User: How does this 84-residue minibinder sit on its target, a bacterial MqsA family antitoxin from a type II toxin-antitoxin system?

Starting design: SEALKRARALMDAMIEEARTKDMSMKELHALHREFQTSALSILLEEIIRMRANGASEGAIKRMMRSIYEIMVAFEEEMLDIPPS

Target: MKCVICKHGETKPGLVTVTLERDECIIIIKKFPAEVCDNCGEYYLSDSITEQVLERAEIAVNNGAEVEIIRYAA

A model of the two together, with the target as the first chain:
Amino acid sequence: MKCVICKHGETKPGLVTVTLERDECIIIIKKFPAEVCDNCGEYYLSDSITEQVLERAEIAVNNGAEVEIIRYAA
Amino acid sequence: SEALKRARALMDAMIEEARTKDMSMKELHALHREFQTSALSILLEEIIRMRANGASEGAIKRMMRSIYEIMVAFEEEMLDIPPS
């Protein structure tokens, strides 16, 4: 798709780091698949990918971690 | 739901900021990333609450979809906001 931030790039499949916070927990998910602008690097999540991010984040919260770094399954 | 109201209110506030200020591309980047993080964090909090209260998997998936649609709406609003 056309990037909505820079208005110049096109998004392509890529891998990104997604950061989430909840109370005392910081969750960092590395190598996460997303659509990435080939000009400015902004990333965009699909519906199904958003669901997977939340599933991984919920596991980290349930483990009681203050900081959790997760590699997306590959 | 309260999560949806929070996410919509946050979107409205951040889009109003972007429309009324001369924001650079870097600032618009930061705004989008901030909204994504906040929306996902709101959803995570709500999903945990819903499971604790016995919500069905169907209800949880509908909530995920609703927040995702707000994230898409934010991006659609950003399309009309050029960087300064």

Reply: Its second helix runs from the target's C6 and E42, past L20 and R22, to the target helix bearing L54 and E58. Its third helix meets target E51, D47, Y44 and V4. All structures and binding changes here are computed, with no laboratory measurement. Each step is compared with the baseline, the best design so far.

User: What does L to A at binder position 43 do?

Reply: It is predicted to be very helpful and becomes the baseline. Alanine keeps leucine's contact with target L54, while binder I47 now reaches target E58 and binder Y68 reaches target T50. The smaller side chain may let the helices settle closer.

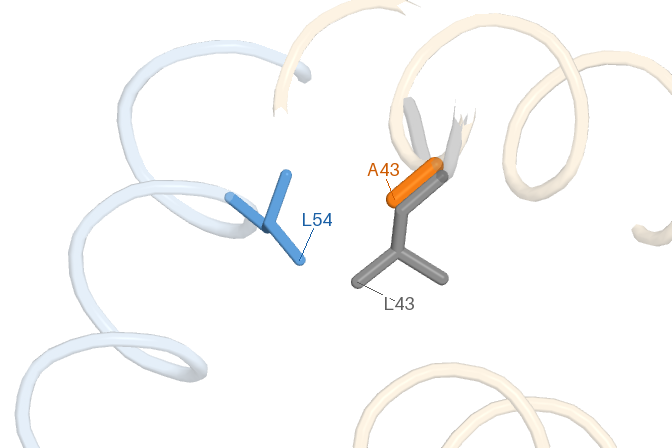
L to A at position 43 beside target L54, with the old side chain gray, the new one orange and the target blue. The close-ups each come from a single predicted structure, whose polar contacts are dashed; a bond that most other predictions lack is treated as absent in the text.

User: And E to D at position 45?

Reply: That is predicted to be harmless, with no real gain, so the baseline stays. Glutamate lies against target R22, near the like-charged target D23. The shorter aspartate forms a salt bridge with R22, to little effect.

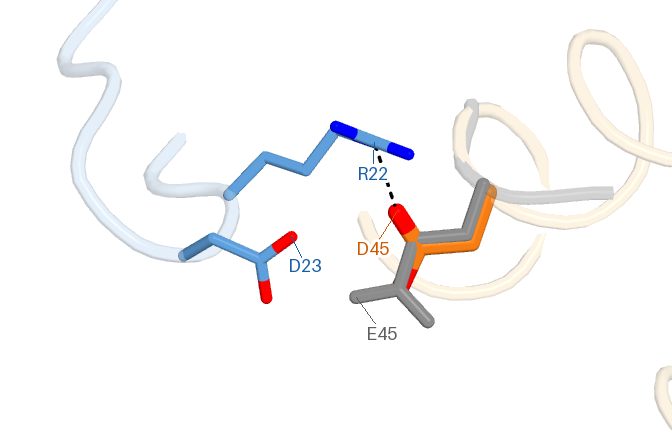
E to D at position 45, with target R22 and D23.

User: What about T to I at position 37?

Reply: It performs about the same in silico and is not kept. Threonine only grazes target T19 and L20, and isoleucine's fuller contact with T19 seems to add little.

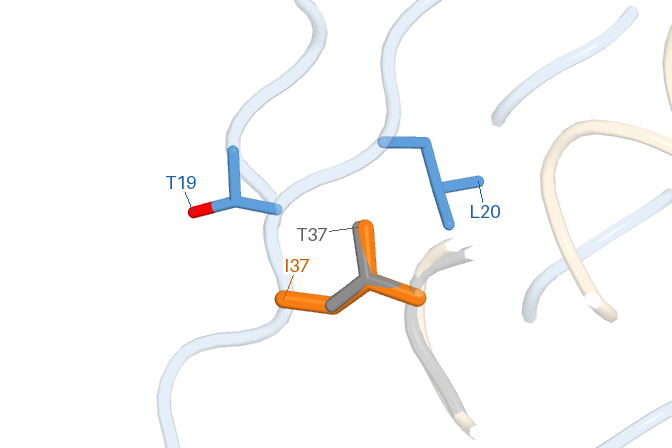
T to I at position 37, with target T19 and L20.

User: How does R to M at position 33 fare?

Reply: Binding is about as likely, by the model, and the baseline stands. Methionine still rests on target Y43 but gives up arginine's salt bridge to target E42 and hydrogen bond to the target's G41 backbone. Those polar links appear dispensable here.

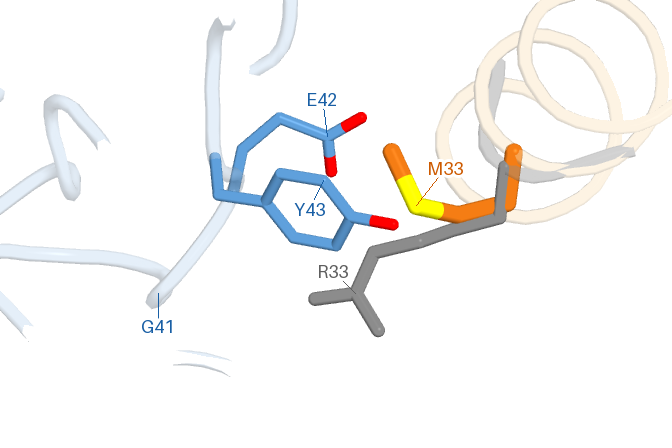
R to M at position 33, with target G41, E42 and Y43.

User: And R to N at position 51?

Reply: The substitution is predicted to be neutral, so arginine stays. A hydrogen bond replaces the salt bridge to target E58, suggesting that an uncharged polar partner can serve.

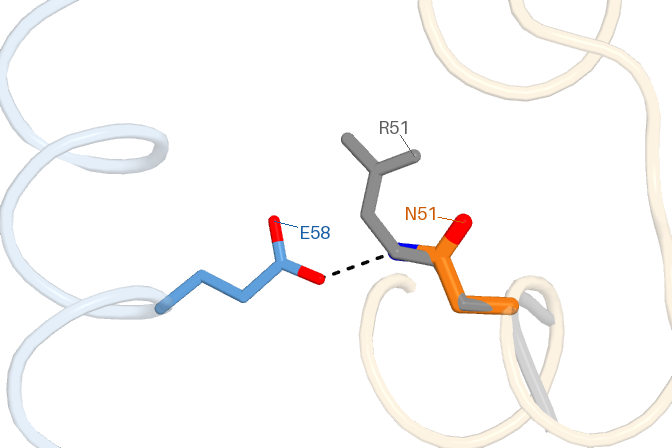
R to N at position 51, with target E58.

User: What about H to R at position 29 with S to V at position 41?

Reply: The pair outperforms the baseline in silico and is carried forward. Arginine keeps histidine's hydrogen bond to the target's C40 backbone and meets the acidic target E42 with a salt bridge. Valine trades serine's hydrogen bond to the target's E21 backbone for nonpolar contact with target L20. Either substitution could account for the gain.

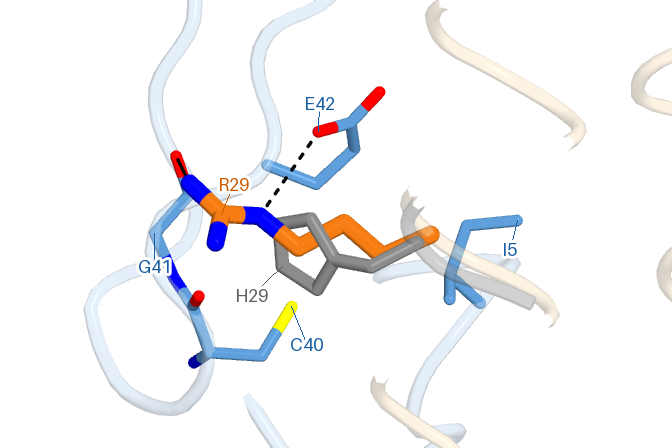
H to R at position 29, with target I5, C40, G41 and E42.

User: What happens with P to K at position 83?

Reply: A weaker binder is expected, so proline stays. This tail proline only brushes target I5 and K7, and lysine finds no lasting partner. A backbone hydrogen bond to target K7 shifts from binder M78 to binder L79, so proline's rigidity may help position this end of the binder.

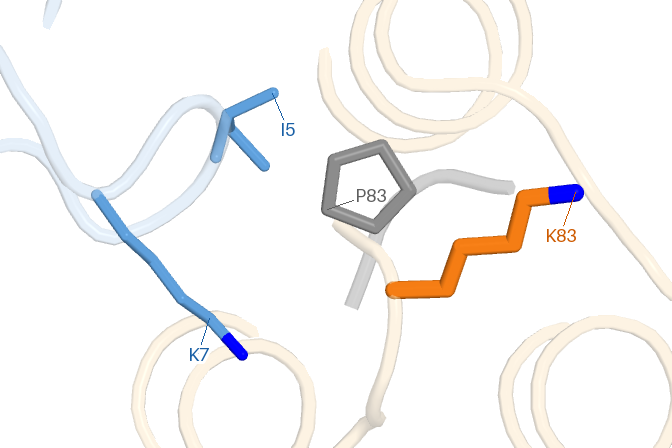
P to K at position 83, with target I5 and K7.

User: And L to K at position 40 with I to F at position 48?

Reply: This variant is far less likely to bind, by the model, and is dropped. In the baseline, binder L40 lies against target L20 and L54, and binder I48 against target V61. The variant cannot be placed reliably. Burying a charge among leucines is a plausible cause, though the bulky phenylalanine may contribute.

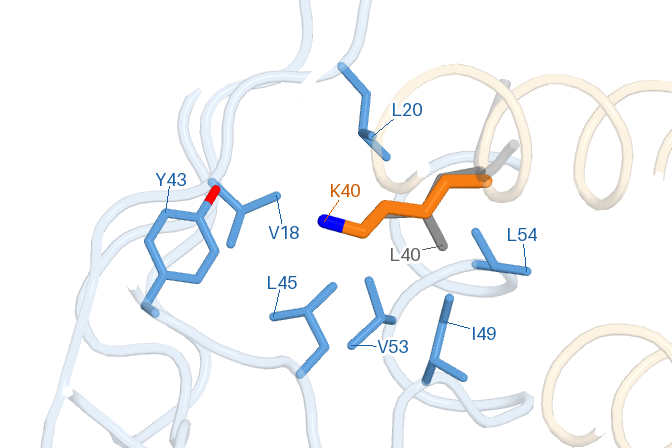
L to K at position 40, with target residues including L20, L45 and L54.

User: How about M to V at position 25, L to A at position 40, E to D at position 45 and L to A at position 79?

Reply: Together they are expected to make a stronger binder, which becomes the baseline. The smaller side chains keep most partners: V25 touches target C6 and C40, A79 touches target V4, and A40 retains target L20 while losing L54. Binder D45 pairs with target R22, as it did alone without benefit. Binder R29 also gains contact with target I5 and G41. A closer fit is plausible, but no single substitution can be credited.

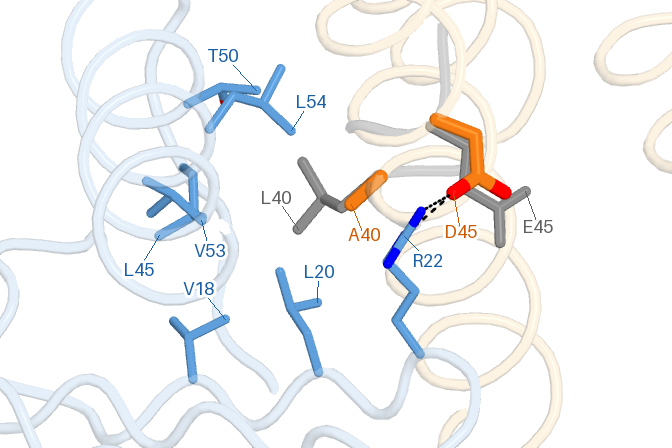
L to A at position 40 and E to D at position 45, with target residues including L20, R22 and L54.

User: What of M to R at position 64 with E to N at position 75?

Reply: They are predicted to be harmless but no better, and neither is kept. Arginine preserves methionine's contact with target E51 and L54 and adds salt bridges to target D47 and E51, while asparagine stays on target Y44. Losses elsewhere, including binder A40 against target L20, may offset the new bridges.

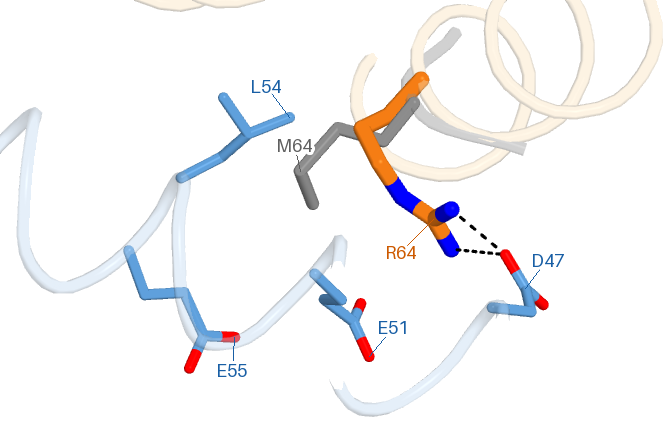
M to R at position 64, with target D47, E51, L54 and E55.

User: And R to G at position 29?

Reply: It underperforms in silico, so arginine remains. Glycine gives up the salt bridge to target E42 and the hydrogen bonds to the target backbone at C40 and G41. Binder R33 also loses its hydrogen bonds to target Y43. Arginine probably anchors this region, and glycine may loosen the helix too.

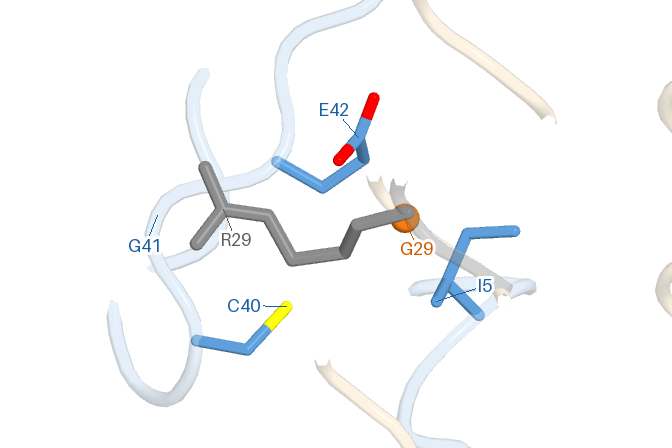
R to G at position 29, with target I5, C40, G41 and E42.

User: What does I to V at position 48 do?

Reply: Predicted binding hardly changes, and isoleucine stays. The shorter valine largely withdraws from target V61, but binder L44 picks up that contact, perhaps compensating.

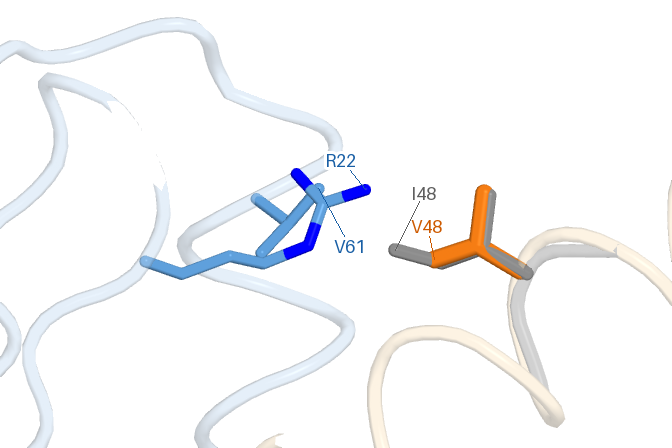
I to V at position 48, with target R22 and V61.

User: What about H to Y at position 32, R to Y at position 33, Y to G at position 68 and E to F at position 75?

Reply: The set is predicted to be very harmful and is discarded. The new tyrosines still touch the target, but the polar links to target E42 and Y43 disappear. Glycine loses binder Y68's hydrogen bonds to the target backbone at L45 and D47, and most of its packing. Phenylalanine adds contact with target M1 and V4, apparently too little to compensate.

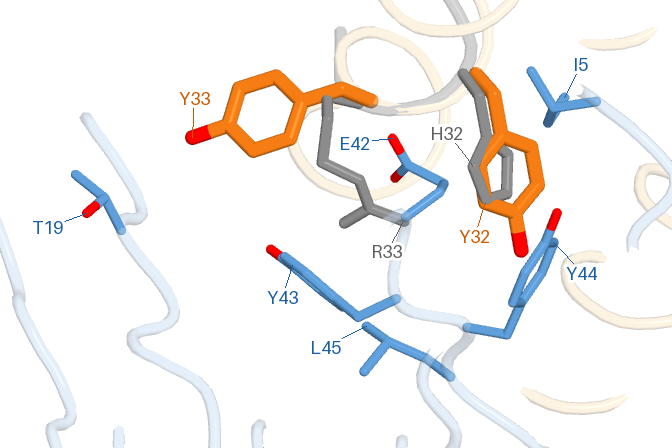
H to Y at position 32 and R to Y at position 33, with target residues including E42, Y43 and Y44.

User: And R to L at position 29, R to I at position 33, V to K at position 41 and R to A at position 51?

Reply: By the model, binding becomes much less likely, so the baseline holds. No dependable placement emerges. The replaced arginines form salt bridges with target E42 and E58, and removing them together may cost too much. Lysine also puts a positive charge where valine touches target R22.

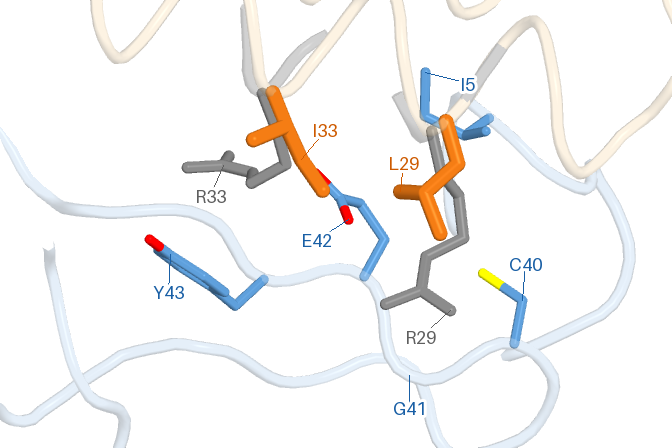
R to L at position 29 and R to I at position 33, overlaid on the baseline pose near target C40, E42 and Y43.

User: How do V to R at position 41, D to E at position 45, Y to L at position 68 and E to M at position 75 fare?

Reply: This step underperforms in silico and is not kept. Arginine bonds to the target's E21 backbone and methionine adds contact with target V4, but glutamate loses the salt bridge to target R22. Leucine touches target T50 and E51 yet cannot supply tyrosine's hydrogen bonds. Binder K61 also loses its bridge to target E51, so the cost may be shared.

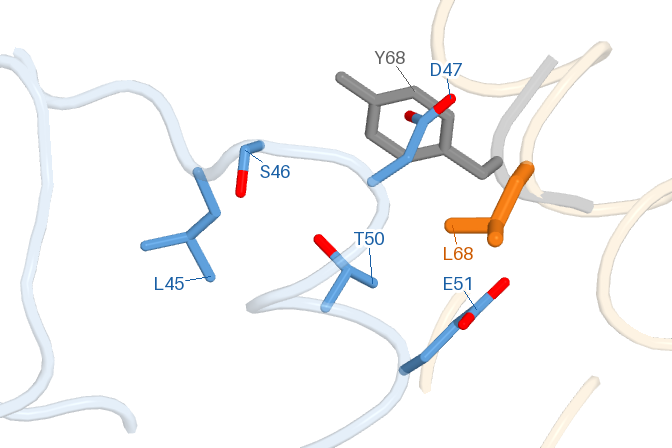
Y to L at position 68, with target L45, S46, D47, T50 and E51.

User: What about R to F at position 51, M to Q at position 71, E to D at position 75 and A to S at position 79?

Reply: A far weaker binder is expected, and the baseline is unchanged. With no trustworthy arrangement predicted, only the old contacts offer clues. Phenylalanine cannot form the salt bridge to target E58, while glutamine and serine bring polar groups where nonpolar side chains meet target T50 and V4.

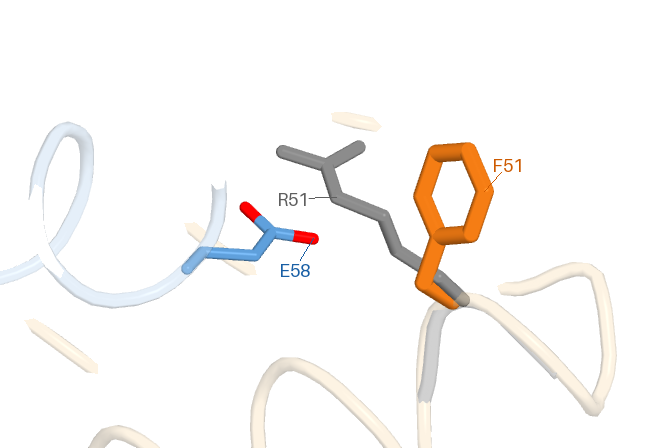
R to F at position 51, overlaid on the baseline pose beside target E58.

User: And L to I at position 28, R to Y at position 33, Y to H at position 68 and E to D at position 75?

Reply: The combination underperforms badly in silico and is set aside. Tyrosine loses arginine's polar links to target E42 and Y43. Yet histidine keeps binder Y68's contacts, isoleucine settles against target I5, and aspartate still touches target Y44. The contacts do not explain so large a drop.

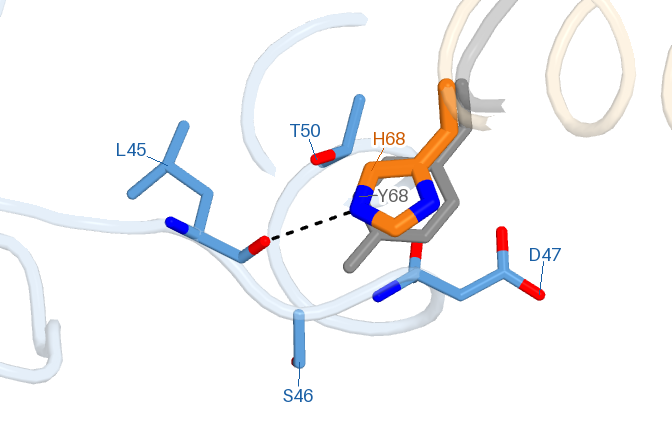
Y to H at position 68, with target L45, S46, D47 and T50.

User: What happens with R to P at position 33, L to S at position 44, D to L at position 45 and I to K at position 47?

Reply: They are predicted to be severely harmful, and none is kept. The variant's position on the target is uncertain. Proline may disrupt the second helix, and leucine cannot form the salt bridge to target R22. Serine and lysine replace nonpolar side chains that cover target L54, A57 and E58.

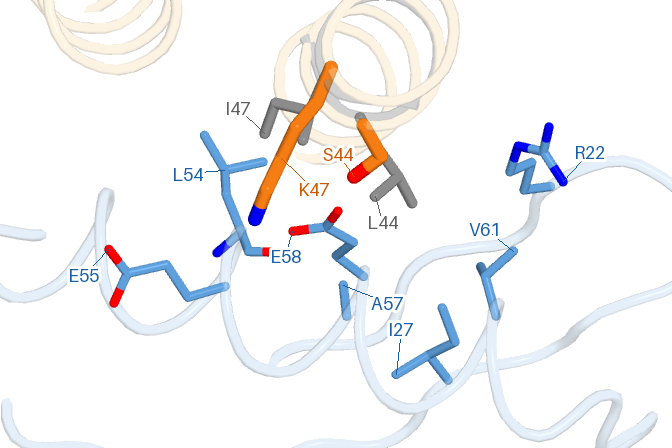
L to S at position 44 and I to K at position 47, overlaid on the baseline pose near target R22, L54, A57 and E58.

User: Which design ranks highest, and what does this target want?

Reply: The baseline from step 9 ranks highest and is far more likely to bind than the start, by the model. It carries A43 from step 1, R29 and V41 from step 6, and V25, A40, D45 and A79 from step 9.

Final design: SEALKRARALMDAMIEEARTKDMSVKELRALHREFQTSAAVIALDEIIRMRANGASEGAIKRMMRSIYEIMVAFEEEMADIPPS

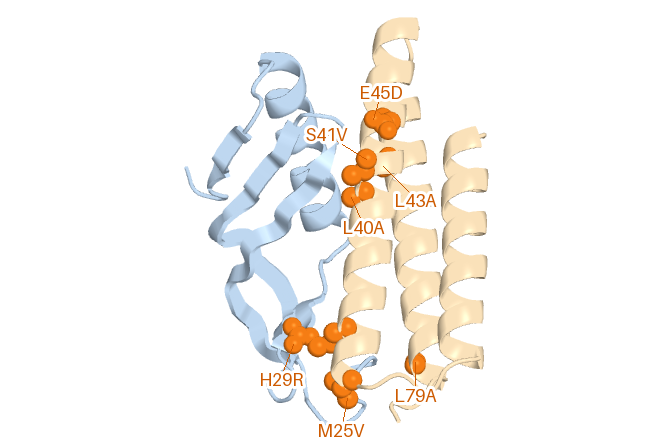
The final complex, with the target pale blue, the binder pale orange and side chains that differ from the start as orange spheres.

The predictions favor a compact nonpolar center. Alanine at binder position 43, against target L54, is the clearest single gain. Around it, binder A40, L44 and I47 cover target L20, A57 and L54, and position 48 accepts isoleucine or valine.

At the edges, they favor polar partners, especially arginine at binder position 29 for target E42 and the nearby backbone. Binder H32 and Y68 combine ring packing with hydrogen bonds, though their importance is inferred only from combined substitutions. Binder positions 33, 45 and 51 each tolerate a lone substitution, so not every salt bridge looks essential.

The predictions argue against glycine at position 29 and lysine in place of the tail's P83. With less certainty about individual causes, they also disfavor charge at positions 40 and 47, proline within the second helix, losing the ring at position 68, and removing several partners of target E42 and E58 at once.